The target was an XdhC family protein from Burkholderiaceae, possibly a single domain of it.

Target sequence: MEAWLGDLQQLLAHGESAVLVTVAHTDGSAPREAGTKMLVTRDTARHTIGGGHLEWKAIEIARHLLKDGAHVPHARRLERLALGPSLGQCCGGAVVLAFERLDVGDLGWITSLAKRVAAGAATVRSVSFGPSPGAPLLSEPEPAAARADCLLWETGGVSLMTETIAPYAFPVALFGAGHVGAE

Starting minibinder: SKREEIAEALLLLFANRANATTKEQPSDDKDLKIFLITFKNKPDTSVILIVNKKGFIVDIFLA

Predicted complex (target, then binder):
């Protein structure tokens, strides 16, 4: 189970709005890989995208979006942040962060995703960033490669984040089973 | 790759959403619905969307 997904489901079910922060793309060295998530509410932040001033800046942007996006259906932002001394990071490079303001209206797709994860099914989540975004689209991965990933696509002023949410089946047991069952 | 083809179809759909018209098509599989999405501003291009009975997208591509 994705920990951010369970936390998000609980937050939204209780009527609290949140911003889901995703590392959508990395250039060069970055603290965490694409697909890494953090949840930001008015008073809290859960999980991590790599710590340091990157997270501080991301929390600032997310809380601004919580406030300013309250009247915007599917309020979203993409922010490119250079990693270096100005952000207090030890790694060179840059990240693109995706910010999605979510509320109770998003429980439909979140619940559908949670059910698929619980059933052991991998799911592609597709999120648009543009003038008229809709709910994230959930689809089957293609081919049946269940590996988690996150990619950012851009053309003509429209950006699309696609990510595969893969259920974990054998994190520790696969390591042990691979050594015992291998010929 | 198929991943790139899906992204291309979705980008086209989102970029041209204001001009989109969706029409359900016949399906040989009663568990699937097929939608053709056409665009007034791009009449030579369309998107096919295949959805299961739970509303889950099982395929999307340019036609």
């Amino acid at each position: 189970m994705e920990a951010w997904l369970g936390d998000l489901q609980q937050l939204l079910a209780h009527g609290e709005s949140a911003v889901l922060v995703t590392v959508a793309h990395t250039d060069g060295s970055a603290p965490r890989e694409a697909g890494t998530k953090m949840l930001v509410t008015r008073d809290t932040a859960r999980h991590t995208i790599g710590g340091g001033h990157l997270e501080w800046k991301a929390i600032e942007i997310a809380r601004h979006l919580l406030k300013d996006g309250a009247h915007v259906p599917h309020a979203r932002r993409l922010e490119r942040l250079a990693l270096g001394p100005s952000l207090g990071q030890c790694c060179g490079g840059a990240v693109v962060l995706a910010f999605e303001r979510l509320d109770v209206g998003d429980l439909g797709w979140i619940t559908s995703l949670a059910k698929r994860v619980a059933a052991g099914a991998a799911t592609v989540r597709s999120v648009s960033f543009g003038p008229s975004p809709g709910a994230p689209l959930l689809s089957e991965p293609e081919p049946a490669a269940a590996r988690a990933d996150c990619l950012l696509w851009e053309t003509g002023g429209v950006s699309l984040m696609t990510e595969t949410i893969a259920p974990y089946a054998f994190p520790v047991a696969l390591f042990g089973a691979g050594h015992v069952g291998a010929e | 790759s198929k991943r790139e083809e899906i992204a291309e179809a979705l980008l086209l759909l989102f970029a041209n959403r204001a001009n989109a018209t969706t029409k359900e098509q016949p399906s040989d599989d009663k568990d699937l619905k097929i939608f053709l999405i056409t665009f007034k501003n791009k009449p030579d291009t369309s998107v096919i969307l295949i959805v299961n009975k739970k509303g889950f997208i099982v395929d999307i591509f340019l036609a």

All structures and effects on binding described here came from a predictive model, and none was measured at the bench.

The first variant put histidine in place of the binder's Arg3 and asparagine in place of Arg17. It was predicted to bind worse than the starting design, which remained the reference. Arg3, in the first helix, had formed a salt bridge with target Asp149, hydrogen-bonded to Thr162 and rested against Leu151 and Trp153. Arg17, in a loop, had reached the backbone of target Ser132. Shorter side chains may have fallen short of these partners, but the model could not place the variant reliably.

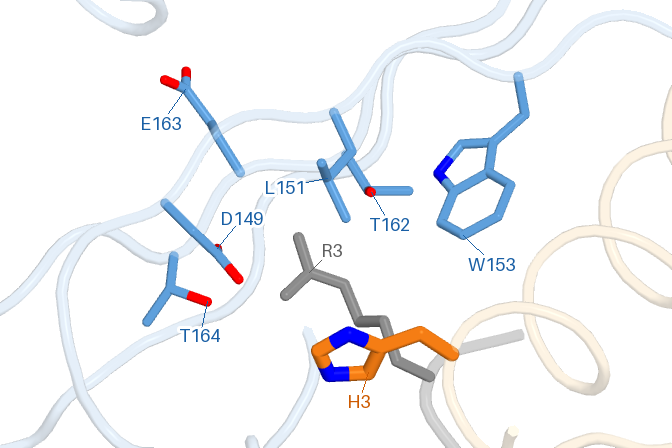
Histidine in place of Arg3 near target Asp149, Trp153 and Thr162, with the old side chain gray, the new one orange and target residues blue. In every panel, a dashed line is a polar contact in that particular model; the text follows the consensus of the predictions, so the two can differ.

Glutamate in place of Leu11, phenylalanine in place of Arg17 and tyrosine in place of Phe56 were together predicted to diminish binding. No dependable pose emerged. Leu11 had lain against target Thr155, Val158 and Leu160, a largely nonpolar patch where a charge would plausibly be costly. Phenylalanine could not supply the side-chain hydrogen bonding of arginine, and tyrosine added a hydroxyl near target Leu138. Any of these could have been responsible.

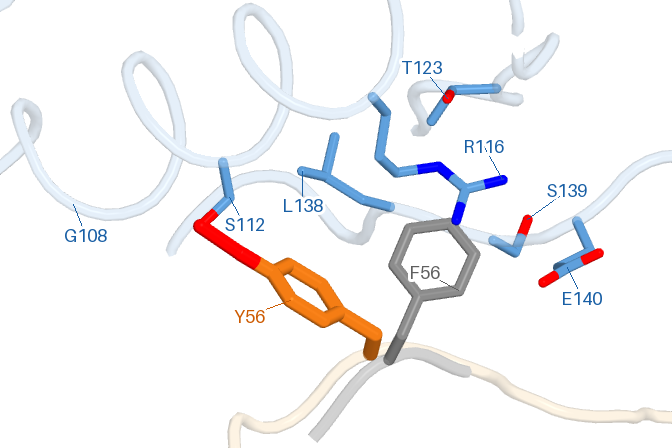
Tyrosine in place of Phe56, near target Arg116, Leu138, Ser139 and Glu140.

With leucine in place of Ala7, asparagine in place of Phe14 and glutamate in place of Ala15, predicted affinity rose sharply. In the binder's first helix, Leu7 kept alanine's contact with target Trp153 and also reached Leu160. Phe14 had made only nonpolar contacts, whereas Asn14 hydrogen-bonded to target Ser128 and the backbone of Gly134 and Ala135. Ala15 had scarcely met the target, but Glu15 bonded to Ser128 and the backbone of Gly130 and Ser132.

Polar side chains probably suited the exposed backbone of this target loop, although no single substitution could be credited. The gain came even though binder Arg3 lost its salt bridge and hydrogen bonds. This variant became the reference.

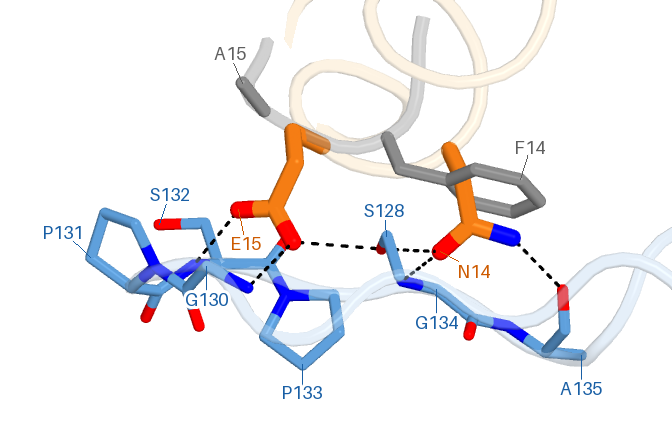
Asparagine in place of Phe14 and glutamate in place of Ala15 beside target Ser128 and the Gly130 to Ala135 loop, with the old binder laid onto the new pose.

Leucine in place of Phe56, on the binder's fourth strand, was predicted to boost binding. Like phenylalanine, it touched target Arg116, Leu138 and Glu140, but it exchanged a contact with Thr123 for one with Ser139. A smaller nonpolar side chain may have sat more comfortably against this stretch of the target. Leu56 was carried forward.

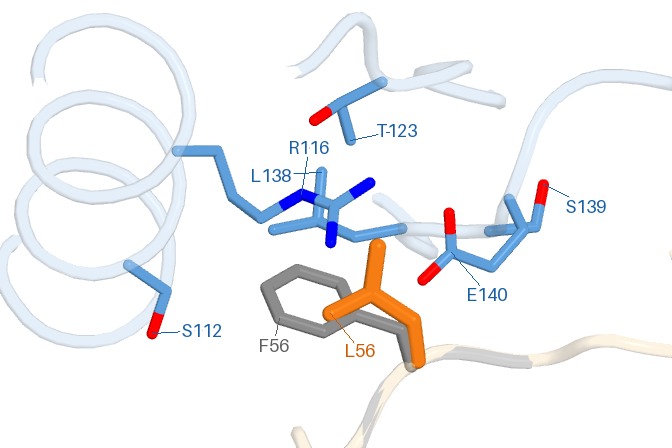
Leucine in place of Phe56, among target Arg116, Thr123, Leu138, Ser139 and Glu140.

A variant with tyrosine in place of Leu11 was far less likely to bind, by the model. Leucine had fitted against target Ser128, Val158 and Leu160, and the variant had no trustworthy pose to compare with it. The larger ring may have been hard to accommodate with the rest of the binder as it then stood.

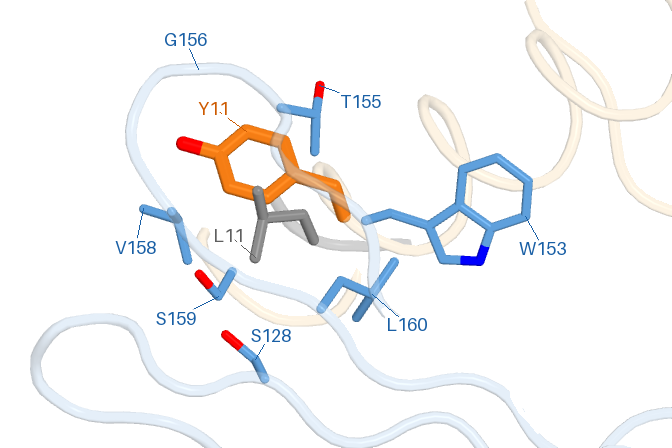
Tyrosine in place of Leu11, near target Ser128, Val158 and Leu160.

For tryptophan in place of Glu8 together with tyrosine in place of Asn14, the predicted effect was strongly negative. Glu8 had only grazed target Trp153, while Asn14 in the reference hydrogen-bonded to target Arg76, Ser128 and the backbone of Gly134 and Ala135. Replacing that compact amide with a ring seemed the likelier cause, but the binder's placement was uncertain and the tryptophan could also have interfered.

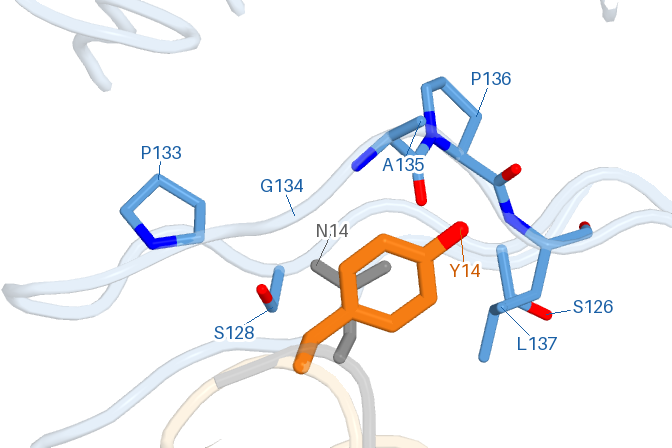
Tyrosine in place of Asn14 near target Ser128, Gly134 and Ala135, with the variant laid onto the earlier design's pose.

Predicted affinity fell steeply with glycine in place of Arg17. Arginine had leaned on target Ala135 and hydrogen-bonded to its backbone, whereas glycine made no lasting contact. Elsewhere, binder Arg3 picked up target Trp153, and binder Leu11 gained Thr155 but lost Leu160. Removing the side chain may have both freed the binder's loop from the target and made it more flexible.

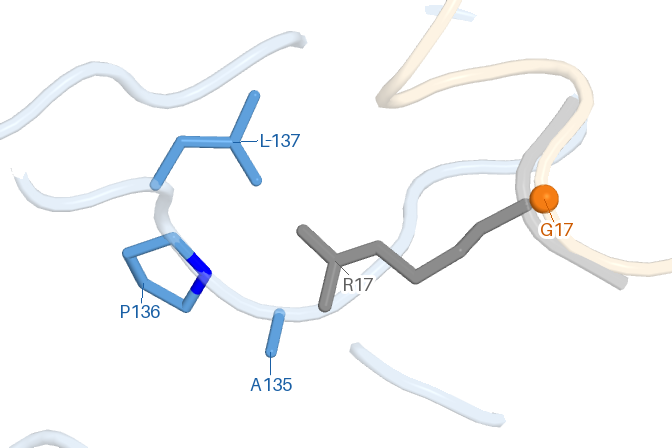
Glycine in place of Arg17, beside target Ala135, Pro136 and Leu137.

Arginine in place of Asn52, on the binder's third strand, was predicted to bind much worse. A hydrogen bond to target Glu140 became a salt bridge, which might have looked like a gain. However, binder Val58 lost touch with Glu140, and binder Glu15 with target Pro133. The long side chain may have disturbed the fit, though these small changes did not fully explain so large a drop.

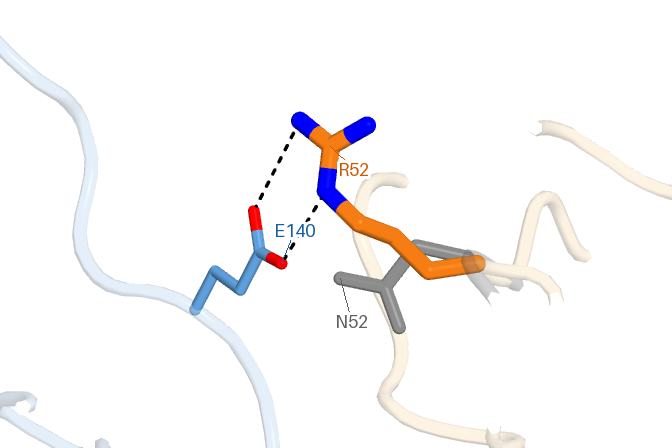
Arginine in place of Asn52, next to target Glu140.

Glutamine in place of Leu56 was predicted to diminish binding greatly. Leucine had nestled among target Arg116, Leu138, Ser139 and Glu140, and with glutamine the model found no convincing arrangement. Since phenylalanine and leucine had both been accommodated, the site probably called for a nonpolar group against Leu138 and the hydrocarbon portions of the charged residues.

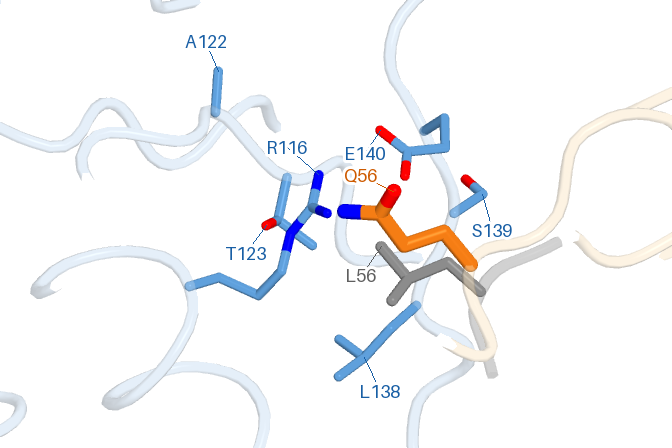
Glutamine in place of Leu56 near target Arg116, Leu138 and Glu140, with the variant laid onto the earlier design's pose.

Another variant combined phenylalanine in place of Leu7, isoleucine in place of Leu13 and arginine in place of Lys54. By the model it was much less likely to bind, and its position on the target was unresolved. Leu7 had touched target Trp153 and Leu160, and Leu13 had touched target Leu137, so changes in shape could have upset either fit. At loop position 54, arginine preserved a positive charge close to target Arg116. The three effects could not be separated.

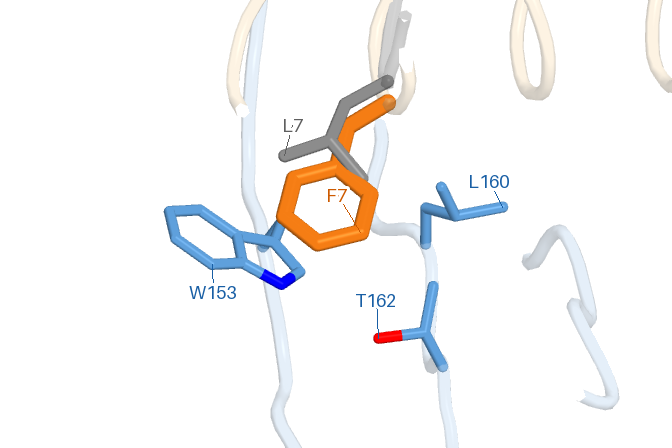
Phenylalanine in place of Leu7, near target Trp153, Leu160 and Thr162.

Isoleucine in place of Leu7, glutamine in place of Asn14 and methionine in place of Leu49 left predicted binding about the same. Ile7 retained target Trp153 and Leu160. Gln14 kept a hydrogen bond to target Arg76 and found the backbone of Ser126 and Ser128, while position 49 stayed clear of the target. Binder Arg17 lost its bond to target Ala135, but binder Arg3 and Leu10 gained nonpolar contacts. Similar chemistry appeared to be tolerated at positions 7 and 14, and the reference was kept.

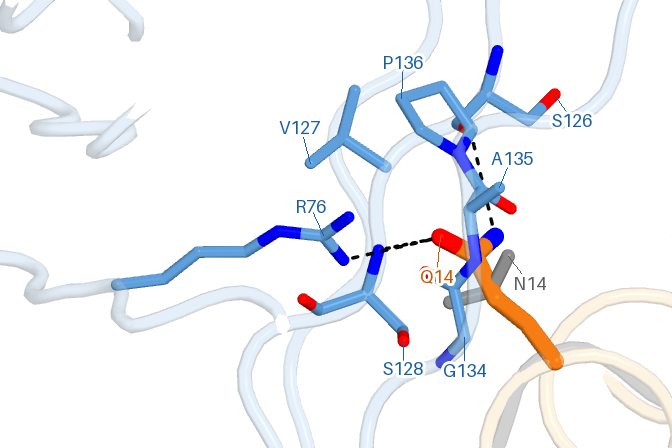
Glutamine in place of Asn14, near target Arg76, Ser126, Ser128 and Gly134.

The predicted effect was positive for glutamine in place of Arg17 with isoleucine in place of Val51. Gln17 preserved the hydrogen bond to the backbone of target Ala135 and lay against Gly134, and binder Asn14 gained a bond to the backbone of target Ser128. Position 51 had no regular target contact before or after. A neutral amide may have suited the loop, or isoleucine may have helped within the binder's fold. Both entered the reference.

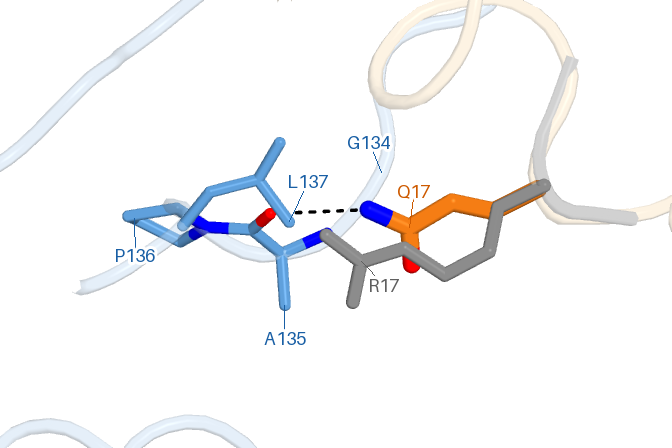
Glutamine in place of Arg17, beside target Gly134 and Ala135.

Leucine in place of Glu8, tyrosine in place of Leu11 and glutamate in place of Lys54 gave a variant predicted to bind better. Glu54 turned a likely repulsion from target Arg116 into a salt bridge, although it lay near the like-charged Glu140. Tyr11 kept target Ser128 and Val158 and extended to Gly130 and Ser159, leaving Leu160, which binder Leu10 now contacted. Leu8 only brushed target Val158.

Tyrosine at position 11 had fared badly on its own, so its fit apparently depended on the other substitutions made here or in the interim. All three were carried forward.

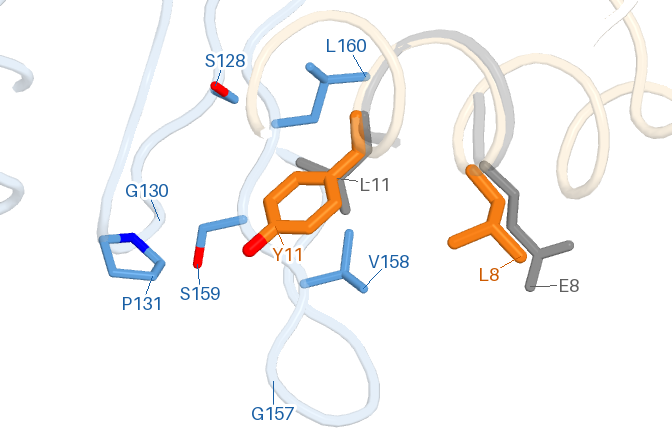
Tyrosine in place of Leu11 and leucine in place of Glu8, near target Ser128, Gly130, Val158 and Ser159.

With leucine in place of Tyr11, asparagine in place of Glu15 and tyrosine in place of Val58, predicted affinity fell markedly. Asn15 still bonded to target Ser128 but lost glutamate's hold on Gly130, Ser132 and Pro133. Leu11 withdrew to target Val158 and Leu160, and Tyr58 hardly reached target Glu140, against which valine had rested. Binder Asn14 also lost its bonds to target Arg76 and the Ser128 backbone. Leucine had served at position 11 before, so the shorter side chain at 15 was a reasonable suspect, though it was not tested alone.

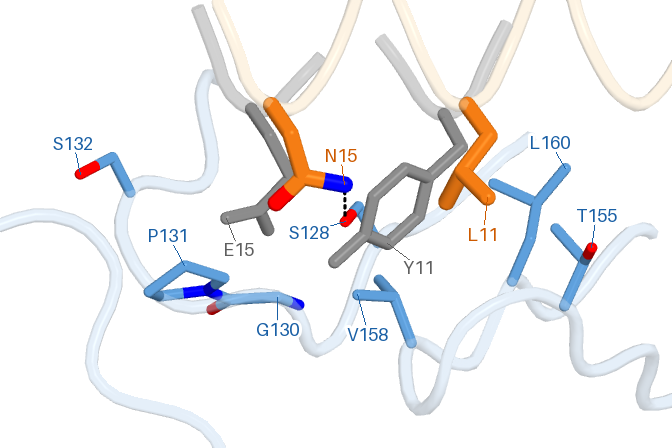
Asparagine in place of Glu15 and leucine in place of Tyr11, near target Ser128, Gly130, Ser132 and Val158.

Arginine in place of Leu7 with lysine in place of Asn52 was predicted to bind far worse. Arg7 still lay against target Trp153 and Leu160, but brought a charge to that hydrophobic patch. Lys52 formed a salt bridge with target Glu140, while binder Glu54 lost its bridge to target Arg116 and binder Asn14 lost some contacts. Either substitution could have contributed, and the result echoed the earlier arginine at position 52.

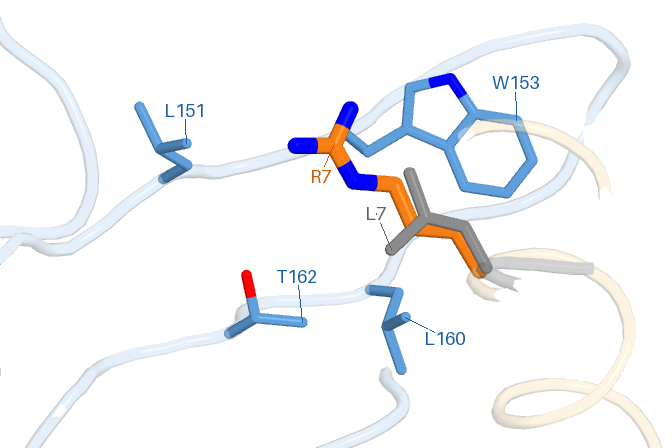
Arginine in place of Leu7, near target Leu151, Trp153 and Leu160.

The best design was therefore the reference carrying Leu7, Leu8, Tyr11, Asn14, Glu15, Gln17, Ile51, Glu54 and Leu56. It had a confidently modelled interface and was predicted to bind far better than the starting design.

Final sequence: SKREEILLALYLLNENQANATTKEQPSDDKDLKIFLITFKNKPDTSVILIINKEGLIVDIFLA

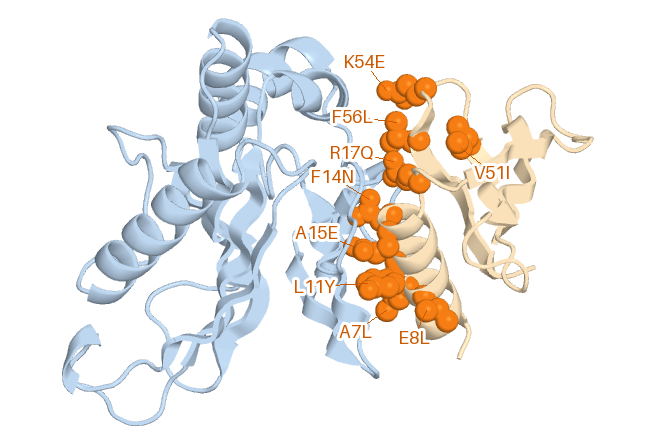
The whole final complex, with the target pale blue, the binder pale orange and side chains that differ from the start as orange spheres.

Overall, the predictions favored a binder whose first helix offered aliphatic side chains at positions 7, 10 and 13 to target Trp153, Leu160 and Leu137. Position 11, facing target Val158, took leucine or, in the right setting, tyrosine. Target Ser128 and the following loop were best met by hydrogen-bonding groups: an amide at binder position 14, glutamate at 15 and glutamine at 17. On the binder's fourth strand, the model favored leucine at 56 and retained Val58 and the backbone pairing of Ile57 with target Leu138 and Glu140. Nearby, the best design offered neutral Asn52 to target Glu140 and acidic Glu54 to target Arg116.

The predictions argued against glycine at binder position 17, glutamine at 56 and a long basic side chain at 52, even one that made a salt bridge. With less certainty, since they came in combinations, they also disfavored charges at 7 or 11, an aromatic ring at 14 and a shorter side chain at 15.